# Shaping a nanobody against an HxlR-type helix-turn-helix protein

How does a binder grip a surface that mixes positive charge with exposed hydrocarbon? The target, an HTH hxlR-type domain-containing protein from Bacilli, presents flexible arginines and lysines beside a loop rich in proline and valine. Covering nonpolar groups is generally favorable, whereas taking water away from a charge has a cost that new interactions must repay.

Target sequence: MKKEYNNRIEVVLDVIGGKWKSHILYHLTSGPTRTGELKRLVTGITQKMLTEQLKELEKDGLVSRKVYNQVPPKVEYSLTEQGESLKKGLKVLCDWGSDYIKHKYPNGEVIVKEDDHI

Starting nanobody sequence: QWQLVESGGGLVQAGGSLRLSCTASGFTFDDFDFGWYRQTAGNEREWVAWIFDDGIPAYADSVKGRFTISRDNAKNTVYLQMNSLKPEDTAVYYCAAEDTTKPPSEGNLYWGQGTPVTVSS

In silico complex, binder last:
Amino acid sequence: MKKEYNNRIEVVLDVIGGKWKSHILYHLTSGPTRTGELKRLVTGITQKMLTEQLKELEKDGLVSRKVYNQVPPKVEYSLTEQGESLKKGLKVLCDWGSDYIKHKYPNGEVIVKEDDHI
Amino acid sequence: QWQLVESGGGLVQAGGSLRLSCTASGFTFDDFDFGWYRQTAGNEREWVAWIFDDGIPAYADSVKGRFTISRDNAKNTVYLQMNSLKPEDTAVYYCAAEDTTKPPSEGNLYWGQGTPVTVSS
Repeated sequence: MKKEYNNRIEVVLDVIGGKWKSHILYHLTSGPTRTGELKRLVTGITQKMLTEQLKELEKDGLVSRKVYNQVPPKVEYSLTEQGESLKKGLKVLCDWGSDYIKHKYPNGEVIVKEDDHI
Repeated sequence: QWQLVESGGGLVQAGGSLRLSCTASGFTFDDFDFGWYRQTAGNEREWVAWIFDDGIPAYADSVKGRFTISRDNAKNTVYLQMNSLKPEDTAVYYCAAEDTTKPPSEGNLYWGQGTPVTVSS
């Protein structure tokens, strides 16, 4: 996080911007997810990039890495309380995206493969 | 077909060190957690150490501070550095793998053939 921002949208882009972070957060709104499953859901991400993005999201307080004390132990990632607070904002952006495609490409030229879970 | 091959076992004096290796093939290595179990005659396999796909380790209490697990994703290899070995560490050591793309409830572990370790007093 920077000490100063020119406006509020700069904060949003610094925290959840880039190619992967909003995509990761989108899938984590469905609940705790193992790393390998998350890699599959976030199409095209490498394991190295996923690990780096998850570390940054943890540092920013949006995601937590949870170790379940089993044998062998298991790890899942989930949203924090602050990460959960983004769910409404993500839904508004997803709704906007759907409306944008409907108006700009009314003949079905653009396909969204996944049903929204939010 | 998948394969896990352990190496590096042998005879070592108490207080000595040994490094085990496990090379994986037929896996998407980065999607797997790996670890080590050990087994003595007449007993069930005992979990020893685990390394998650992000490289963070976990250890059984009996080996904390003495054993170090690591992974080299470029070489598809998992290592177990065993220091300050005790006669109680004598066992057959097995590499194990778990697919992190599967729900934990499926419980599918893939096993190597084992490498024997003997720690003499």

Every structure and verdict here comes from computed predictions of the interface, not from measurements of affinity. Each mutant carries substitutions in the nanobody and is compared with the working design, the best sequence up to that point.

## 1. Thr101Ile

Q: What does Thr101Ile, in CDR3, do to binding?

A: It is predicted to improve binding. Isoleucine rests against target Gly36 just as threonine does, but its neighbor Thr100 gains hydrogen bonds to target Thr35 and the Gly36 backbone, while binder Glu98 loses a salt bridge to target Arg34. The larger branched side chain may settle the loop differently. Ile101 enters the working design.

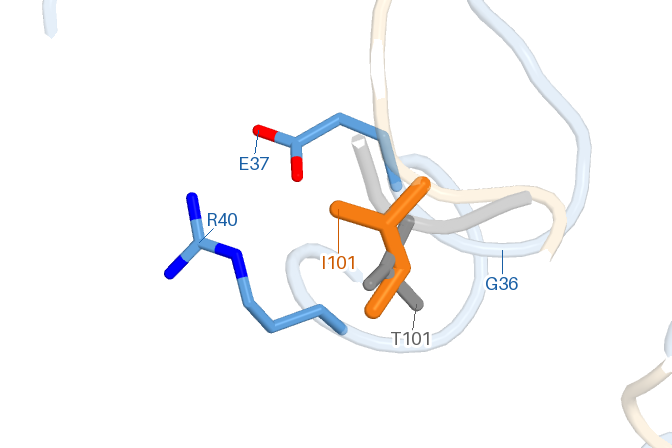
Thr101Ile near target Gly36, Glu37 and Arg40, with the old side chain gray, the new one orange and target residues blue. Here and below, any dashes link polar atoms that lie close in one sampled model; a bond that most other predictions lack is treated as absent in the text.

## 2. Trp50Phe/Pro104Gln

Q: How does Trp50Phe/Pro104Gln, spanning CDR2 and CDR3, fare?

A: This mutant is predicted to bind far worse and is set aside. Phe50 still covers target Pro72 and Pro73 but lacks tryptophan's hydrogen bond to the Pro73 backbone. Pro104 lies against target Arg34, Tyr68, Lys74 and Glu76, with its backbone bonded to Gln70 and Lys74; glutamine keeps only the packing against Lys74. Either substitution could be responsible.

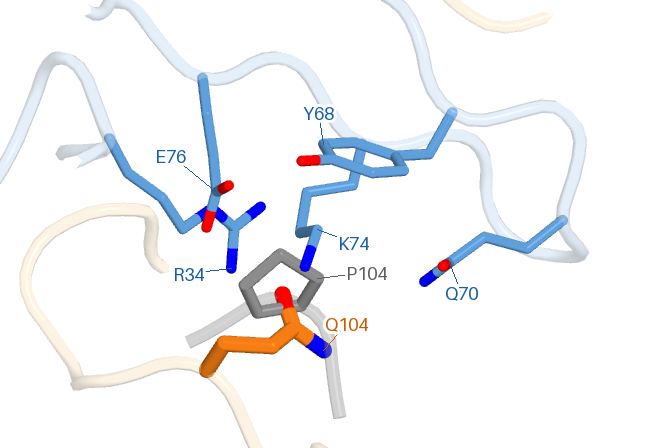
Pro104Gln with target Arg34, Tyr68, Gln70, Lys74 and Glu76.

## 3. Ala58Ile

Q: What follows from enlarging a CDR2 side chain with Ala58Ile?

A: The substitution is expected to reduce affinity. Alanine only grazes target Pro73, whereas isoleucine sits against it, and binder Glu98 regains its salt bridge to target Arg34. These apparent gains do not explain the result. Ala58 stays.

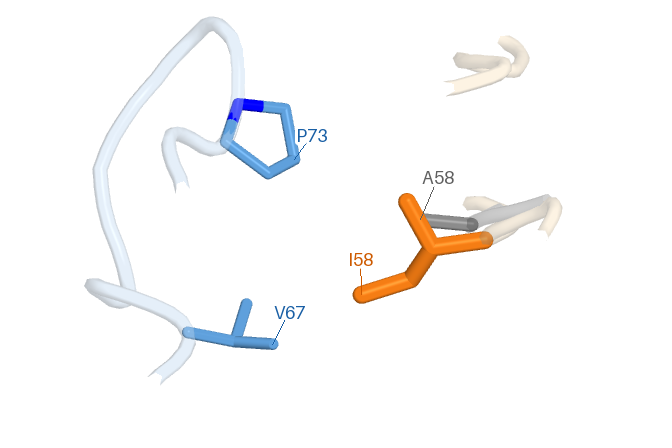
Ala58Ile beside target Val67 and Pro73.

## 4. Phe52Ser

Q: What is the effect of Phe52Ser in CDR2?

A: It is predicted to impair binding severely. The phenylalanine ring lies across target Pro73, Lys74 and Val75, where a loop runs into a strand. The mutant cannot be placed reliably on the target, plausibly because a small polar side chain cannot supply that nonpolar surface. Phe52 is kept.

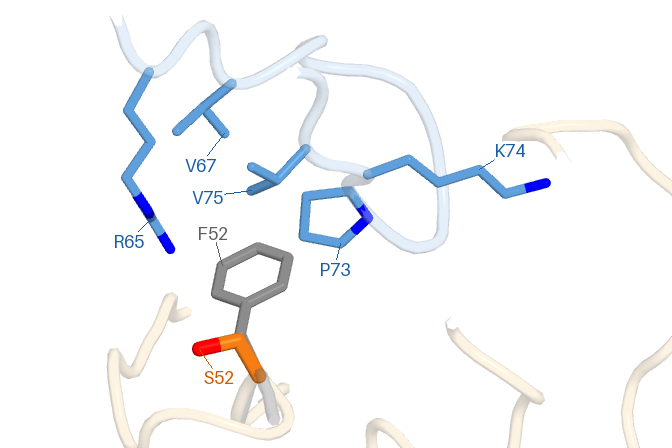
Phe52Ser laid onto the working design's pose, with target Arg65, Val67, Pro73, Lys74 and Val75.

## 5. Thr100Trp

Q: How does the design respond to Thr100Trp in CDR3?

A: The mutant is predicted to bind much more weakly. Thr100 hydrogen-bonds to target Thr35 and the backbone of Gly36, at the start of a helix. Tryptophan yields no trustworthy model of the complex, and its ring may be too bulky for so close an approach. Threonine remains.

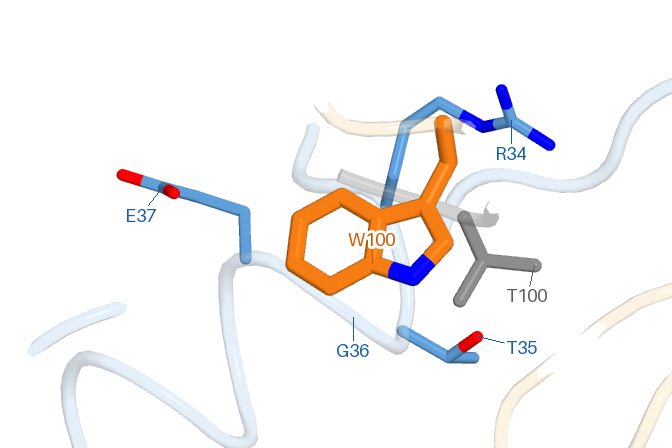
Thr100Trp overlaid on the working design's pose, with target Arg34, Thr35, Gly36 and Glu37.

## 6. Asp54Pro/Ile56Leu

Q: What happens with the CDR2 pair Asp54Pro/Ile56Leu?

A: Together they are predicted to diminish binding sharply, and neither is kept. In the working design both positions engage target Arg65, Asp54 through a salt bridge and Ile56 through packing. The mutant's placement is too uncertain to describe contacts. Proline removes the charge and restricts the backbone, but its effect cannot be separated from leucine's.

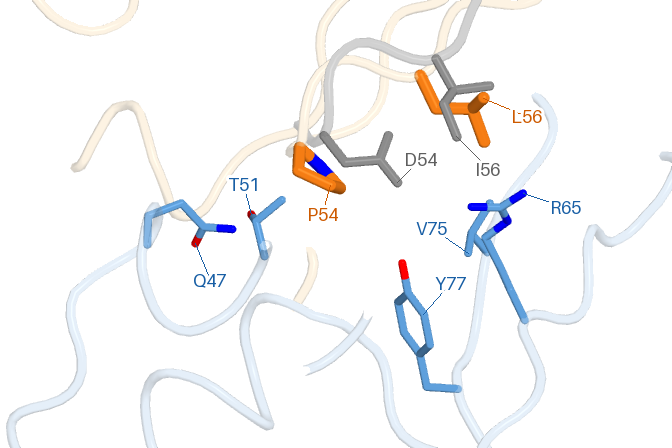
Asp54Pro/Ile56Leu with target Gln47, Thr51, Arg65, Val75 and Tyr77.

## 7. Thr100Ser

Q: What does removing a methyl group through Thr100Ser do?

A: It is expected to reduce affinity greatly. Serine preserves the bonds to the target's Gly36 backbone but loses the one to Thr35. Farther away, binder Trp50 loses its hydrogen bond to target Pro73, and binder Pro104 lets go of target Tyr68 and Gln70. Threonine's branch may help hold CDR3 in shape, and Thr100 is retained.

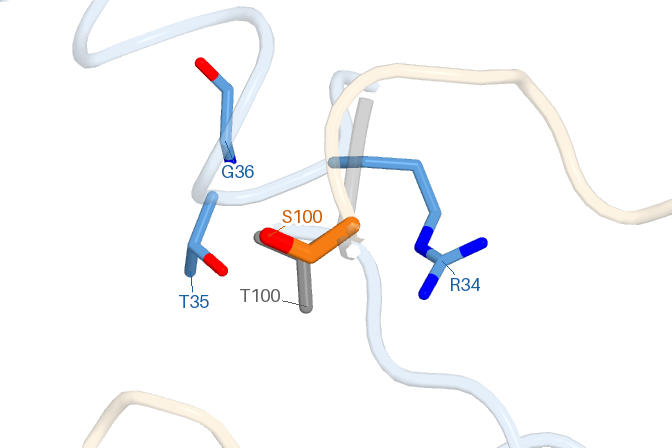
Thr100Ser beside target Arg34, Thr35 and Gly36.

## 8. Trp50Ile

Q: How does Trp50Ile, an aromatic-to-aliphatic exchange in CDR2, compare?

A: This mutant is predicted to bind worse. Tryptophan spans target Pro72 and Pro73 and bonds to the latter's backbone, while isoleucine only leans on Pro73. Binder Trp47 picks up contact with target Pro72 as binder Leu109 loses it. Proline rings stack well on aromatic faces, which may explain the preference. Trp50 stays.

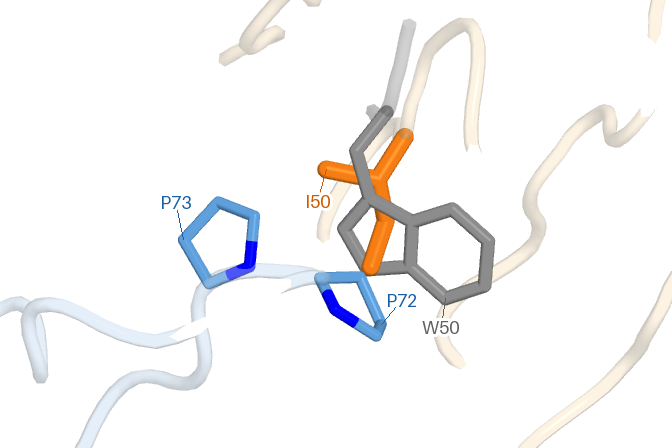
Trp50Ile with target Pro72 and Pro73.

## 9. Asp31Gly/Asp54Phe

Q: What comes of Asp31Gly/Asp54Phe, in CDR1 and CDR2?

A: The pair is predicted to impair binding strongly and is dropped. Gly31 gives up the salt bridge to target Lys39. Phe54 lies against target Thr51, Arg65 and Val75 but cannot form aspartate's salt bridge, and binder Ile56 loses touch with that arginine. The new packing apparently fails to repay the lost charge pairing, though each substitution's share is unknown.

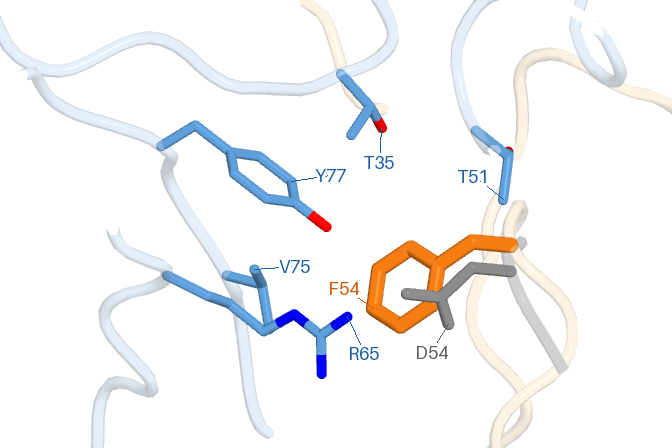
Asp54Phe among target Thr35, Thr51, Arg65, Val75 and Tyr77.

## 10. Thr100Glu

Q: What is the result of adding a negative charge to CDR3 with Thr100Glu?

A: The mutant is predicted to bind more weakly. Glutamate forms a salt bridge with target Arg34 and bonds to the backbone of Thr35 and Gly36, but threonine's backbone-to-backbone bond with Gly36 disappears. So do the polar links from binder Trp50, Glu98 and Lys102 to target Pro73, Lys74 and Arg34, respectively. The new charge pair seems to come at the expense of the surrounding fit, and Thr100 remains.

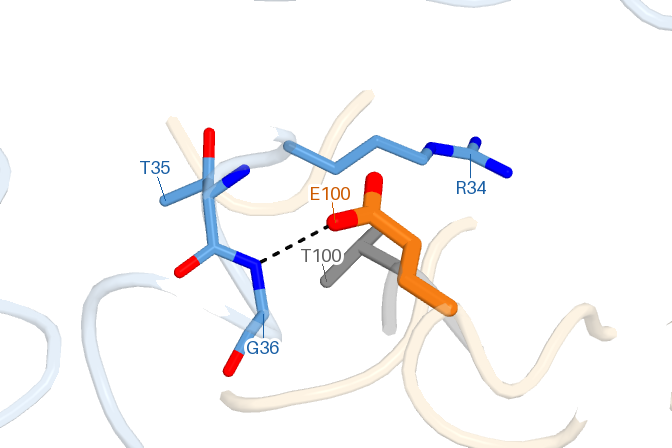
Thr100Glu with target Arg34, Thr35 and Gly36.

## 11. Asp53Thr

Q: What is the result of removing a negative charge from CDR2 with Asp53Thr?

A: It is expected to enhance affinity. Both residues touch target Gln47, but threonine hydrogen-bonds to it, whereas aspartate bonds to target Thr35. Asp53 has no salt bridge, so a neutral group may be cheaper to bury here. Binder Thr100 also loses its bond to target Thr35, suggesting that this bond alone does not account for threonine's value at position 100. Thr53 is carried forward.

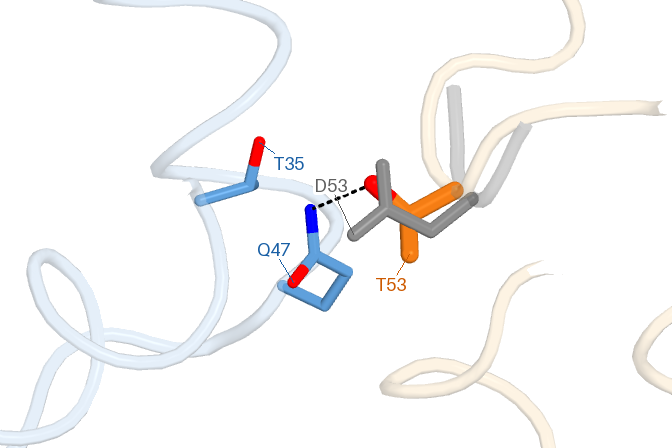
Asp53Thr with target Thr35 and Gln47.

## 12. Glu98Leu/Glu106Pro

Q: How does Glu98Leu/Glu106Pro, within CDR3, affect the design?

A: The mutant is predicted to bind more tightly. Leu98 gives up glutamate's salt bridge to target Lys74 and makes no lasting contact, while Pro106 reaches target Pro72, which Glu106 does not. Binder Phe52 adds contact with target Val67, and the backbones of binder Thr100 and Ile101 bond to target Arg34.

Binder Asp33 meanwhile loses its salt bridge to that arginine, and binder Trp50 and Thr100 lose bonds to the target backbone. This comparison cannot apportion the credit, and both substitutions join the working design.

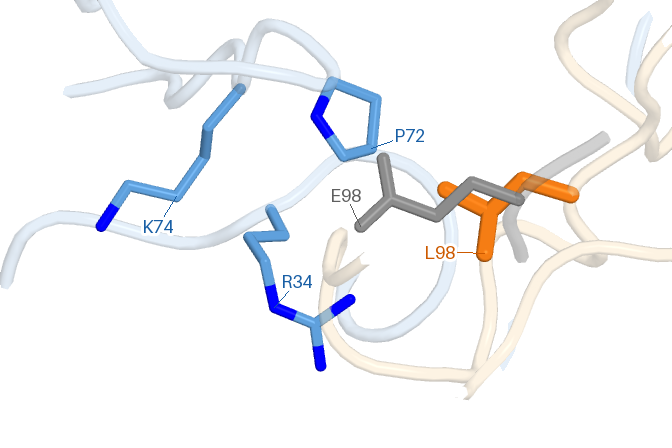
Glu98Leu with target Arg34, Pro72 and Lys74.

## 13. Asp31Glu

Q: What does lengthening a CDR1 acid through Asp31Glu do?

A: Predicted binding is about the same. Either residue lies against target Lys39 and forms a salt bridge with it, so the flexible lysine probably accommodates both lengths. The working design keeps Asp31.

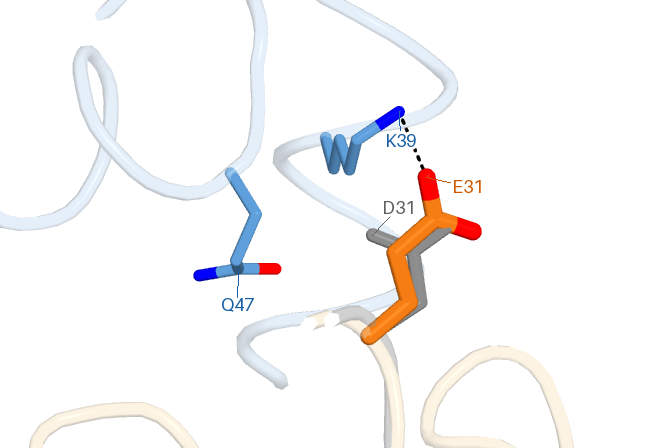
Asp31Glu near target Lys39 and Gln47.

## 14. Ser105Thr

Q: How does Ser105Thr, in CDR3, fare?

A: It is expected to leave affinity essentially unchanged. Serine and threonine both merely brush target Pro72, so the added methyl group appears to have little to act on. Ser105 stays.

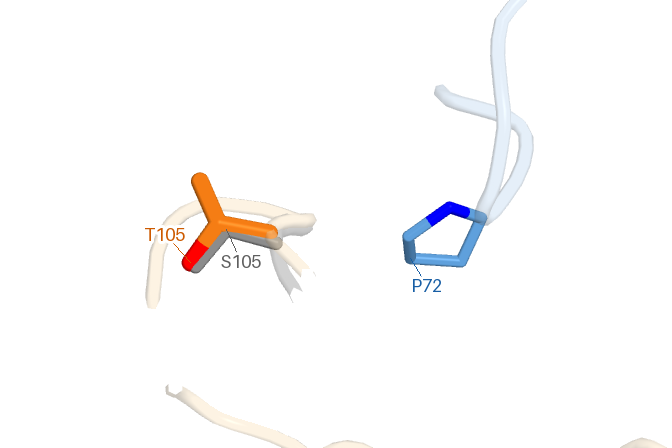
Ser105Thr beside target Pro72.

## 15. Asp54Gln

Q: What happens when Asp54Gln puts an amide in CDR2?

A: It is predicted to diminish binding. Glutamine keeps the contact with target Thr51 and the hydrogen bond to Tyr77, and adds a bond to Thr35. However, the salt bridge to target Arg65 is gone, as is binder Pro104's backbone bond to target Gln70. Neutral hydrogen bonding seems a poor replacement for the charge, and Asp54 is retained.

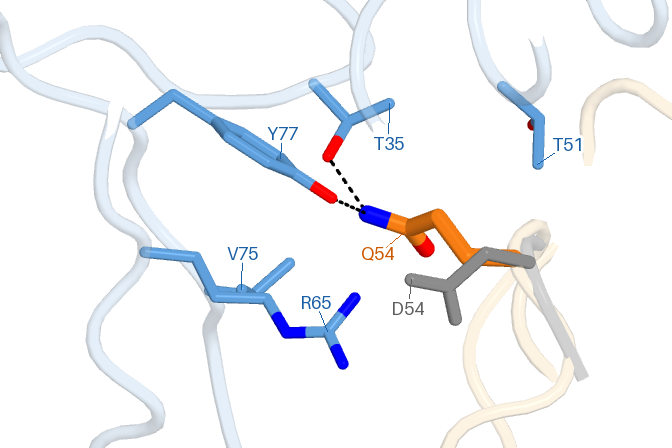
Asp54Gln among target Thr35, Thr51, Arg65, Val75 and Tyr77.

## 16. Asp54Trp

Q: And what about Asp54Trp at the same position?

A: This mutant is predicted to bind far worse and is not adopted. No dependable bound arrangement emerges. Tryptophan cannot reproduce aspartate's salt bridge to target Arg65, and it may also crowd target Thr51 and Tyr77.

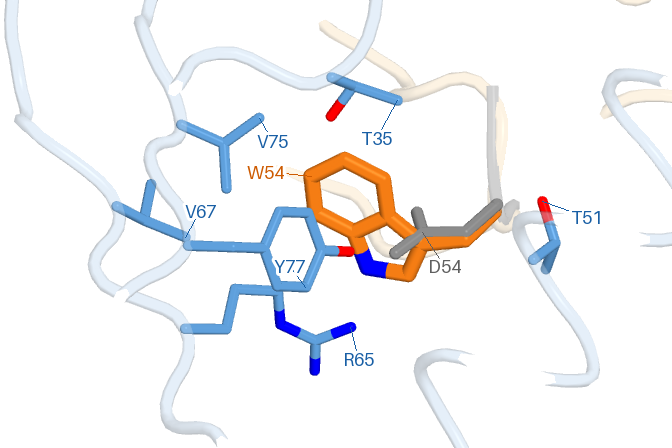
Asp54Trp with target Thr35, Thr51, Arg65, Val67, Val75 and Tyr77.

## 17. Ser105Ala

Q: What follows from removing a CDR3 hydroxyl through Ser105Ala?

A: The mutant is predicted to bind about as well as the working design, which keeps serine. Alanine likewise only skims target Pro72. Taken with the threonine mutant, this suggests that the position tolerates a range of small side chains.

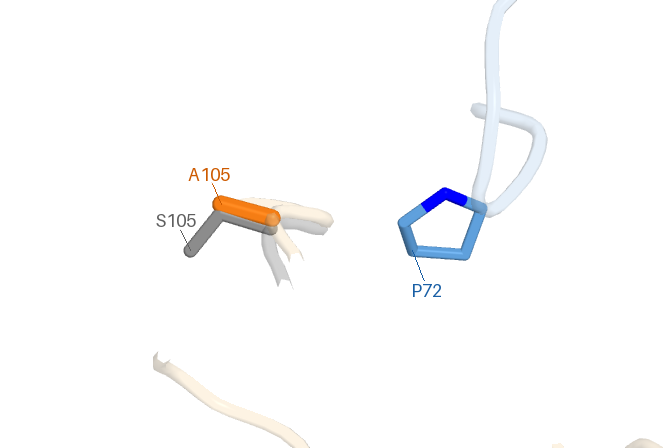
Ser105Ala beside target Pro72.

## 18. Pro106Glu

Q: What does Pro106Glu, which restores the starting residue in CDR3, do?

A: It is predicted to impair binding. Glutamate loses proline's contact with target Pro72, and the backbones of binder Thr100, Ile101 and Lys102 all release target Arg34. New packing by binder Ala58 and Ile101 does not make up the difference. Because Leu98 is unchanged, this mutant isolates a contribution from proline, perhaps through both direct contact and a stiffer loop. Pro106 stays.

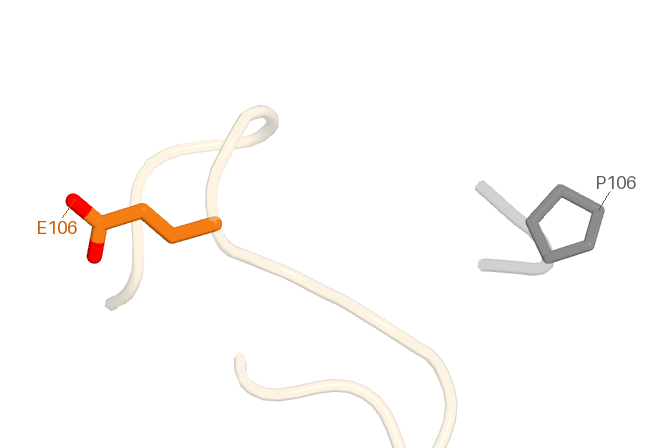
Pro106Glu, with the old binder laid onto the new pose and no target residue near enough to draw.

## 19. Thr100Gln/Ile101Gln

Q: How does the adjacent CDR3 pair Thr100Gln/Ile101Gln compare?

A: It is expected to reduce affinity and is set aside. Gln100 keeps the backbone bond to target Arg34 and adds side-chain bonds to that arginine and the Gly36 backbone. Gln101 makes only glancing contacts, losing isoleucine's backbone bond to target Arg34 and its packing against Arg40. Flexible side chains may support this loop less well than branched ones, although neither substitution is tested alone.

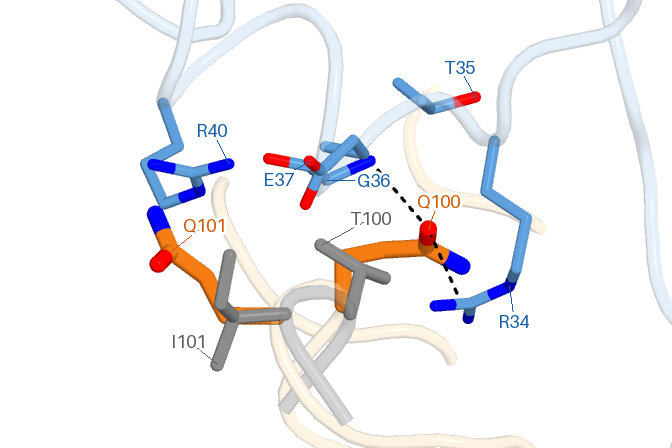
Thr100Gln/Ile101Gln with target Arg34, Thr35, Gly36, Glu37 and Arg40.

## The final design and what the target wants

The best design overall is mutant 12, which carries Asp53Thr/Glu98Leu/Thr101Ile/Glu106Pro relative to the start. It is predicted to bind far better than the starting nanobody, and its interface is modelled with confidence.

Final nanobody sequence: QWQLVESGGGLVQAGGSLRLSCTASGFTFDDFDFGWYRQTAGNEREWVAWIFTDGIPAYADSVKGRFTISRDNAKNTVYLQMNSLKPEDTAVYYCAALDTIKPPSPGNLYWGQGTPVTVSS

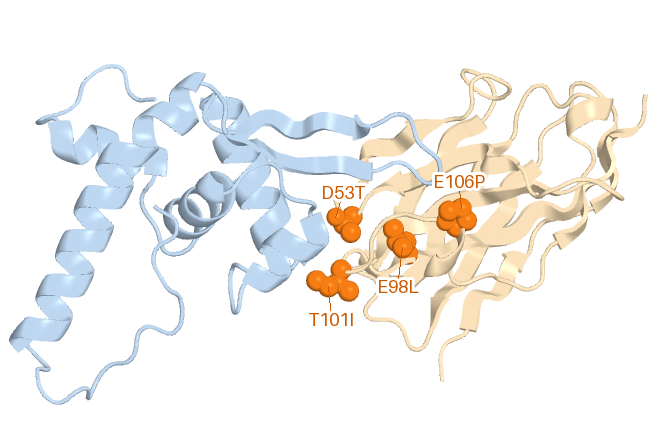
The whole final complex, with the target pale blue, the binder pale orange and side chains that differ from the start as orange spheres.

The predictions favor aromatic and nonpolar cover for the target's stretch from Val71 to Val75. Binder Trp50 and Phe52 are central, with Pro106 against target Pro72 and the framework's Tyr37 and Trp47 against target Val71.

They favor acids selectively. Binder position 54 prefers aspartate, paired with target Arg65, and position 31 accepts either acid opposite target Lys39. Neutral threonine does better than aspartate at position 53, and glutamate is disfavored at 100 and 106 despite the site's positive charge.

In CDR3, they favor branched Thr100 and Ile101 in a loop whose backbone bonds to target Arg34, with binder Pro104 resting on target Lys74 and some freedom among small residues at binder position 105. They argue against giving up the aromatic rings at binder positions 50 and 52, replacing Asp54 or Thr100, and enlarging Ala58 to isoleucine, even where the substitution offers a new contact.